Biochemist: The target is the SRCR domain of human lysyl oxidase homolog 3: VRLKGGAHPGEGRVEVLKASTWGTVCDRKWDLHAASVVCRELGFGSAREALSGARMGQGMGAIHLSEVRCSGQELSLWKCPHKNITAEDCSHSQDAGVRCN

The starting nanobody, numbered sequentially along its chain, is: QVQLQESGGGLVQPGGSLRLSCAASGRTISNHAMSWFRQAPGKEREFVAVAFASGGRTFYADSVQGRFTVSRDDAKNTVYLQMNSLKPEDTAVYYCAIALTDSDGAWMLYWGQGTQVTVSA

Backbone model:
Amino acid sequence: VRLKGGAHPGEGRVEVLKASTWGTVCDRKWDLHAASVVCRELGFGSAREALSGARMGQGMGAIHLSEVRCSGQELSLWKCPHKNITAEDCSHSQDAGVRCN
Amino acid sequence: QVQLQESGGGLVQPGGSLRLSCAASGRTISNHAMSWFRQAPGKEREFVAVAFASGGRTFYADSVQGRFTVSRDDAKNTVYLQMNSLKPEDTAVYYCAIALTDSDGAWMLYWGQGTQVTVSA
């Protein structure tokens, strides 16, 4: 997982790697539990904010995940229940982001 | 390019203590959060602790809260993990990590080679 487009360390658009290609995460069901998993996976411990509506900018290319439903205890975002997306369910205007603590 | 070298691992009995060190070179750590992760055989790498760059803030995984203490010495470009009251479930390779930008300008974790900690009777 990586964070792109943020002004500060620990914030940005969430991008995940699938088949050697970075892609974004759709903001459907995006919440603080999922943000917490991302921030912990990146070594920031905890999340301050889950961001929707591409508030950290729109990505390009693939959207890899949608409807990510984390308990908050998962060791990586890929371990959360989710849908693999096709183009008609989301657009890059719905790219998810985080602010970590 | 940053390099992180962990040291201080070893074999210890349950209830014992170890202090891990992580020496950084190629970049100063003073403006970066420094974290520890661990990976037991057959398991995923899990977050342990973070020492933030400013304010002396730290944060710990629940499983180590109250037993482990992370600290940093920016003048020596080194971060430490003091591990007390060690349990067999603490057995893992421990990795030091730093958050840096990748070639695309995105924030990612970079970590060292790891040091083995074994807690066994």

Structural biologist: All the structures and outcomes here are computed predictions, not measurements.

Biochemist: What does M108->Q do in the binder's CDR3?

Structural biologist: It is predicted to be harmless. Glutamine lies against the target's R2 and W22 as methionine does, so this spot seems to tolerate a polar side chain of similar length. The starting design remains the template, our best so far.

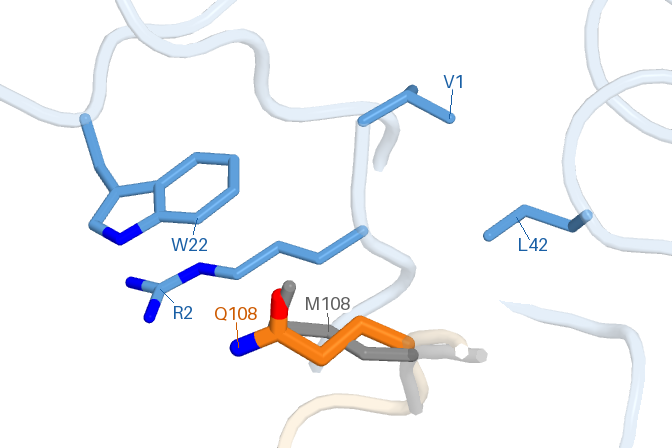
M108->Q beside target R2 and W22, with the old side chain gray, the new one orange and target residues blue. The close-ups each come from a single predicted structure, whose polar contacts are dashed; the description keeps to bonds found in a majority of the models.

Biochemist: And A99->L/A106->G, both in CDR3?

Structural biologist: Predicted affinity is higher, and this mutant becomes the template. Leucine keeps alanine's contact with target F44, offering the ring more hydrophobic surface. Alanine 106 rests on target R2 and K4, whereas glycine only grazes that strand. Binder V50 gains contact with target G43, and binder F52 loses target N101. Either swap could be responsible.

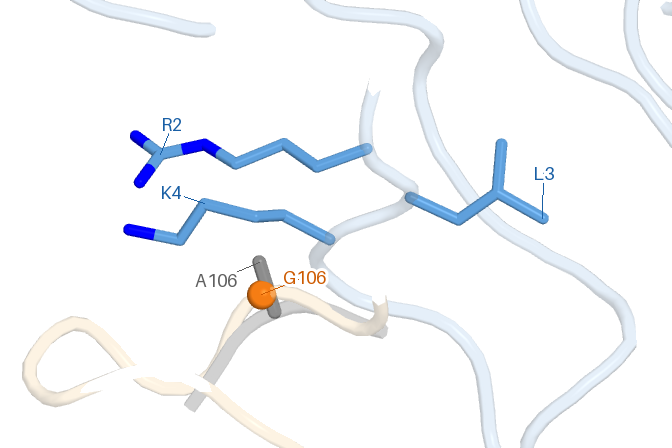
A106->G beside target R2, L3 and K4.

Biochemist: What about L109->D, further along CDR3?

Structural biologist: It is far inferior by the score. Leucine sits against target L42, and with aspartate the complex cannot be placed reliably. A charge is probably costly against that hydrophobic side chain.

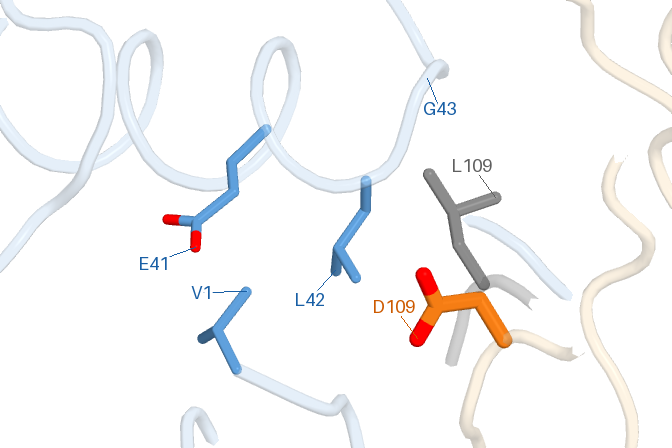
L109->D near target E41, L42 and G43.

Biochemist: How does F52->P/G105->L fare, in CDR2 and CDR3?

Structural biologist: The modelled interaction gets much weaker. Proline gives up phenylalanine's contact with target F44. Position 105, previously brushing target L3 and K4, makes a backbone hydrogen bond to R2, but binder D102 and D104 lose their salt bridges to that arginine. Binder R57 also loses a hydrogen bond to the backbone of target N101. The two swaps' effects cannot be separated.

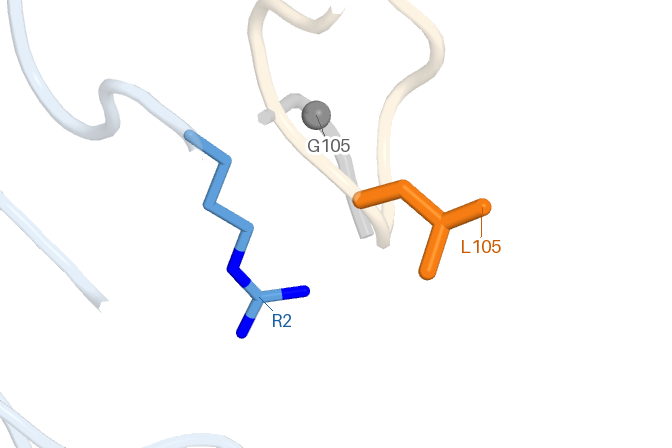
G105->L near target R2, with the old binder laid onto the new pose.

Biochemist: And F52->Y alone?

Structural biologist: That is predicted to be very harmful. Tyrosine still meets target F44 and also reaches N101, while binder L99 picks up target P9. These contacts don't explain the drop, though the added hydroxyl may be hard to accommodate.

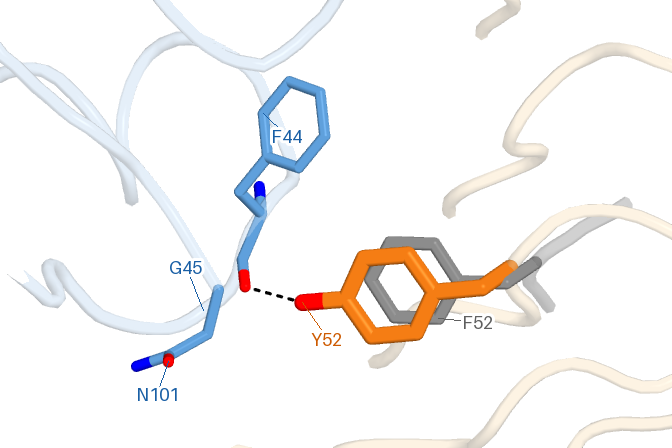
F52->Y beside target F44, G45 and N101.

Biochemist: What happens with M108->G?

Structural biologist: Predicted affinity is much lower, and no dependable pose emerges. Glycine has no side chain to cover target R2 and W22, and it may loosen the loop too. Since glutamine is tolerated, reach seems to matter more than methionine itself.

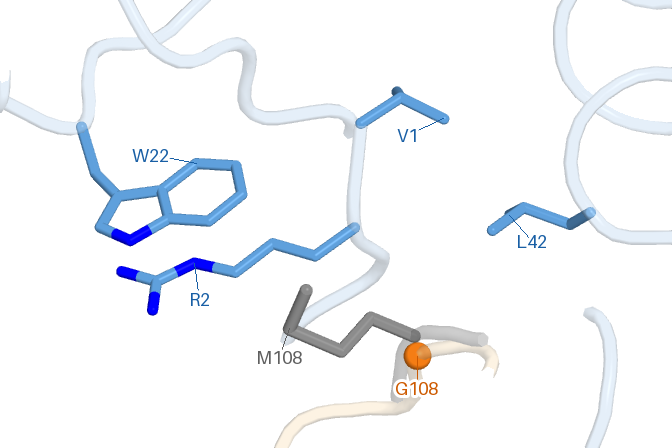
M108->G near target R2 and W22.

Biochemist: What comes of F52->S/L99->F?

Structural biologist: By the score, this mutant is far inferior. Serine lets go of target F44. The new ring at 99 keeps F44 and adds target P9 and L42, and binder V50 reaches F44 too. Those gains evidently don't compensate, although I can't tell whether the missing ring or the added one does the damage.

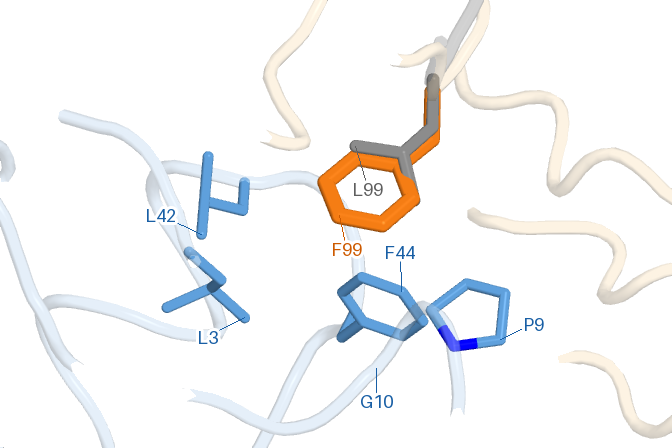
L99->F among target L3, P9, L42 and F44.

Biochemist: And S35->Y/F52->A, in CDR1 and CDR2?

Structural biologist: The pair is predicted to be strongly harmful, and the binding pose becomes uncertain. Serine only skims target G43, so tyrosine may lack room, while alanine removes the ring that meets target F44. Either could contribute, and we keep the template.

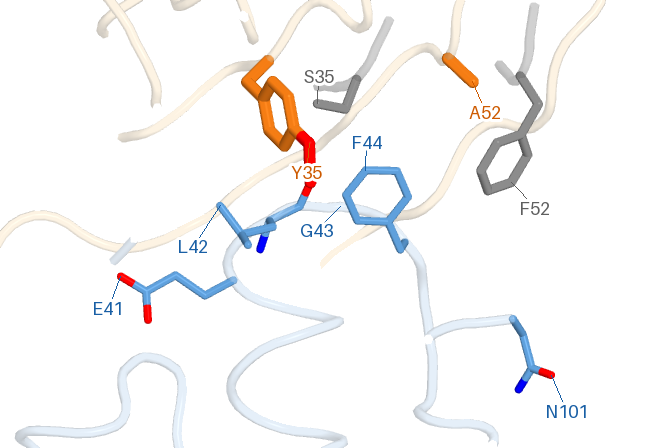
S35->Y/F52->A near target L42, G43, F44 and N101.

Biochemist: What does W107->R/M108->Q do in CDR3?

Structural biologist: The modelled interaction gets stronger, and both swaps enter the template. Arginine preserves tryptophan's backbone-to-backbone hydrogen bond with target L3 and its contact with P9. It also leans on L3 and donates hydrogen bonds to the backbone of target G5, P9 and E11, whose carbonyls suit a guanidinium group. Glutamine retains target R2 and W22. Because M108->Q alone is neutral in the starting design, arginine is the likelier source of the gain.

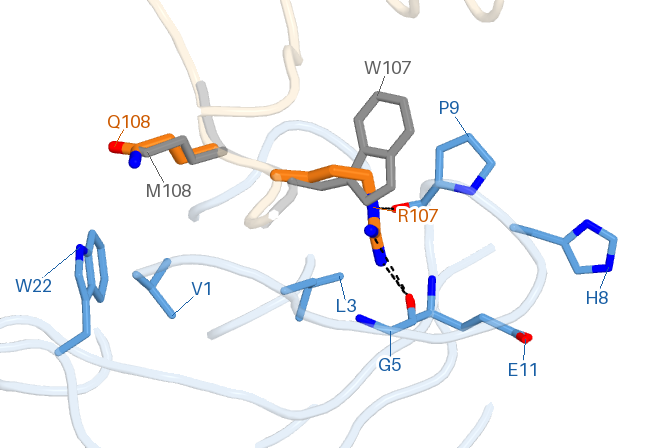
W107->R/M108->Q among target L3, G5, P9, E11 and W22.

Biochemist: Then Q108->K?

Structural biologist: Predicted affinity is about the same, so glutamine stays. Lysine also lies along target R2 and W22, despite sharing arginine's charge. A long, flexible side chain appears to be enough here.

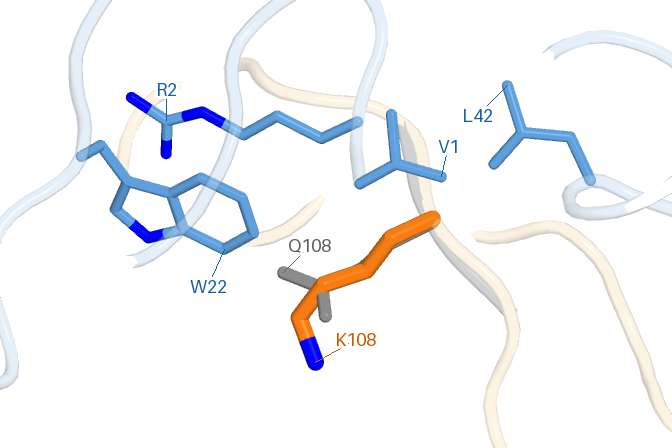
Q108->K beside target R2 and W22.

Biochemist: How about V50->D/D102->S, in CDR2 and CDR3?

Structural biologist: It scores as far inferior, with no trustworthy pose. One swap puts a charge where valine touches target G43, and the other removes an acid paired with target R2. Both are plausible liabilities, but neither is isolated.

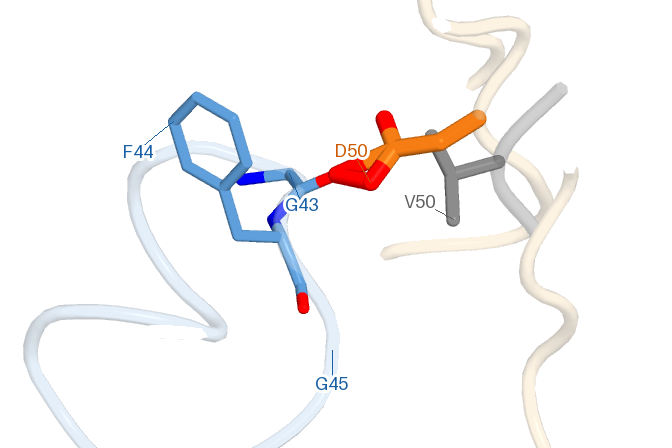
V50->D near target G43, F44 and G45.

Biochemist: And V50->I?

Structural biologist: Predicted affinity is much lower. Isoleucine keeps valine's contact with target G43 and adds F44, so the contacts offer no clear explanation. Perhaps the fit against this loop is too tight for one more carbon.

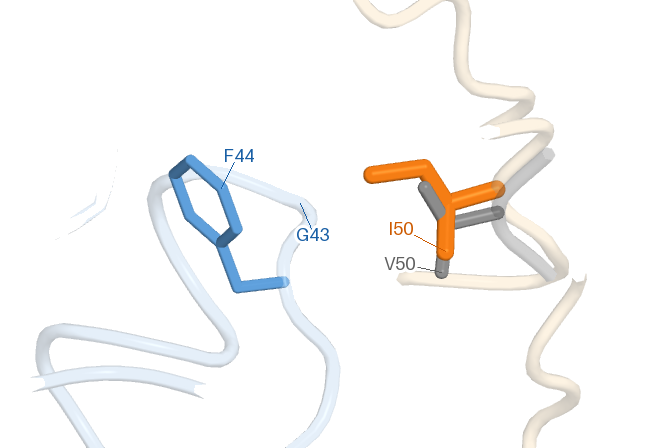
V50->I beside target G43 and F44.

Biochemist: What does A33->N do in CDR1?

Structural biologist: It is predicted to be helpful, and it joins the template. Alanine has no consistent contact with the target, and asparagine just brushes target F44. So light a touch hardly explains the gain; an effect on the neighbouring binder loops is possible.

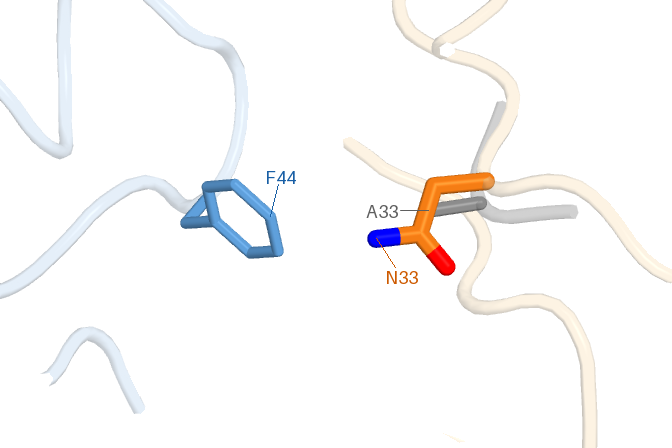
A33->N near target F44.

Biochemist: What about D102->N/L109->G in CDR3?

Structural biologist: The modelled interaction gets far weaker, and the binder has no convincing placement. Asparagine lacks the charge for a salt bridge with target R2, and glycine leaves target L42 uncovered. Either loss might be enough.

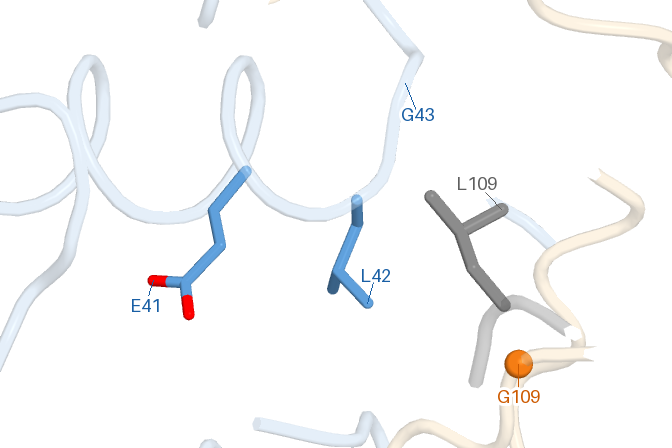
L109->G near target E41, L42 and G43, with the mutant laid onto the earlier design's pose.

Biochemist: And R107->Y?

Structural biologist: That swap is predicted to be harmless, though no improvement, so arginine stays. Tyrosine keeps the backbone bond with target L3 and the contact with P9. Arginine's extra hydrogen bonds disappear, as do its packing on L3 and binder D104's packing on target R2. So those bonds seem dispensable, and I would not credit the earlier gain to them alone.

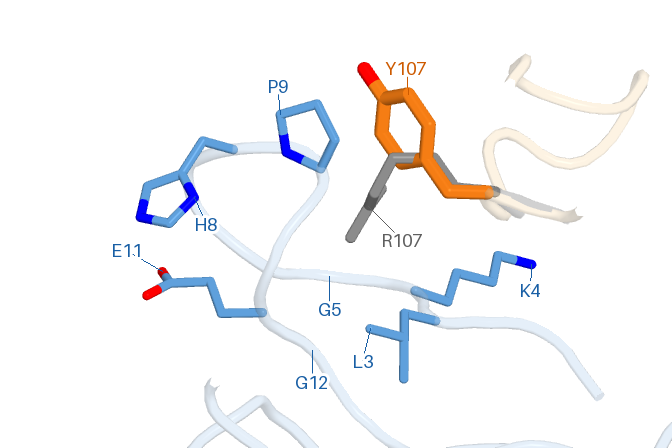
R107->Y near target L3, G5, P9 and E11.

Biochemist: What happens with V50->I/D102->V?

Structural biologist: This mutant is far inferior by the score. Position 50 shifts from target G43 to F44. Valine at 102 scarcely reaches target R2 and cannot form aspartate's salt bridge, and binder D104 and Q108 stop packing against that arginine. V50->I is already very harmful alone in the predictions, so the cost of D102->V is unclear.

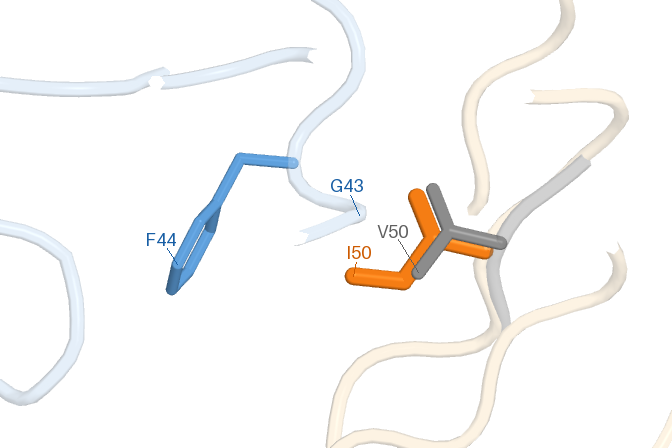
V50->I next to target G43 and F44.

Biochemist: And G106->E in CDR3?

Structural biologist: Predicted affinity falls steeply. Where glycine hardly touches the strand, glutamate packs against target R2 and K4 and forms salt bridges with both, and binder R107 gains contact with K4. But the new acid sits near the like-charged target E15, and binder D102 and D104 lose their bridges to R2. It seems to displace established pairings while adding repulsion.

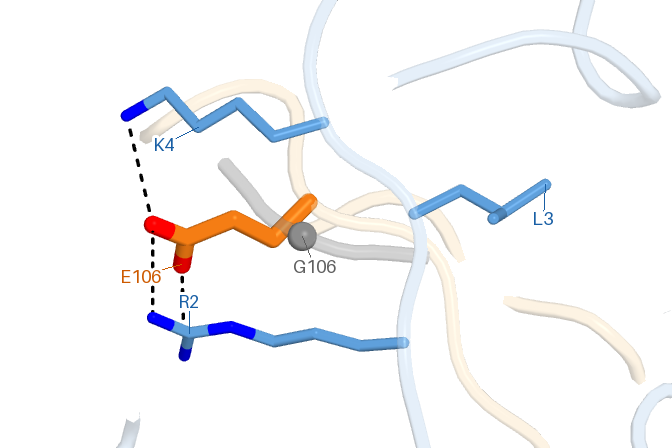
G106->E beside target R2, L3 and K4.

Biochemist: Which design comes out best overall?

Structural biologist: The template carrying A33->N/A99->L/A106->G/W107->R/M108->Q. It is far superior to the start by the score, and its interface is predicted with confidence.

Its sequence is: QVQLQESGGGLVQPGGSLRLSCAASGRTISNHNMSWFRQAPGKEREFVAVAFASGGRTFYADSVQGRFTVSRDDAKNTVYLQMNSLKPEDTAVYYCAILLTDSDGGRQLYWGQGTQVTVSA

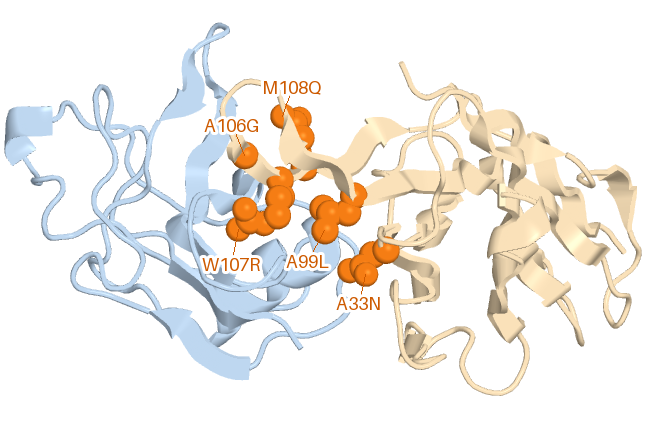
The whole final complex, with the target pale blue, the binder pale orange and side chains that differ from the start as orange spheres.

Biochemist: So what does this target want from a binder?

Structural biologist: Along the target's R2 to K4 strand, the predictions favor aspartates at binder 102 and 104 to pair with R2, and a small residue at 106. Position 107 bonds to the backbone of target L3 and covers P9, with arginine or tyrosine serving about equally. Position 108 needs length to meet target R2 and W22, as methionine, glutamine and lysine provide.

Around target L42 to S46, they favor closely fitted hydrophobic side chains: binder L109 on L42, V50 on G43, and F52 and L99 on F44, with N33 nearby. Binder F37, F47 and F59 also cover this region, and E44 and E46 meet target L75, though none of those five is varied.

They argue against aspartate at 109, glycine at 108, glutamate at 106, and even small enlargements such as isoleucine at 50 or tyrosine at 52. Every mutant that replaces D102 also fares badly, but always alongside another swap. Extra contacts alone are no guarantee of higher predicted affinity.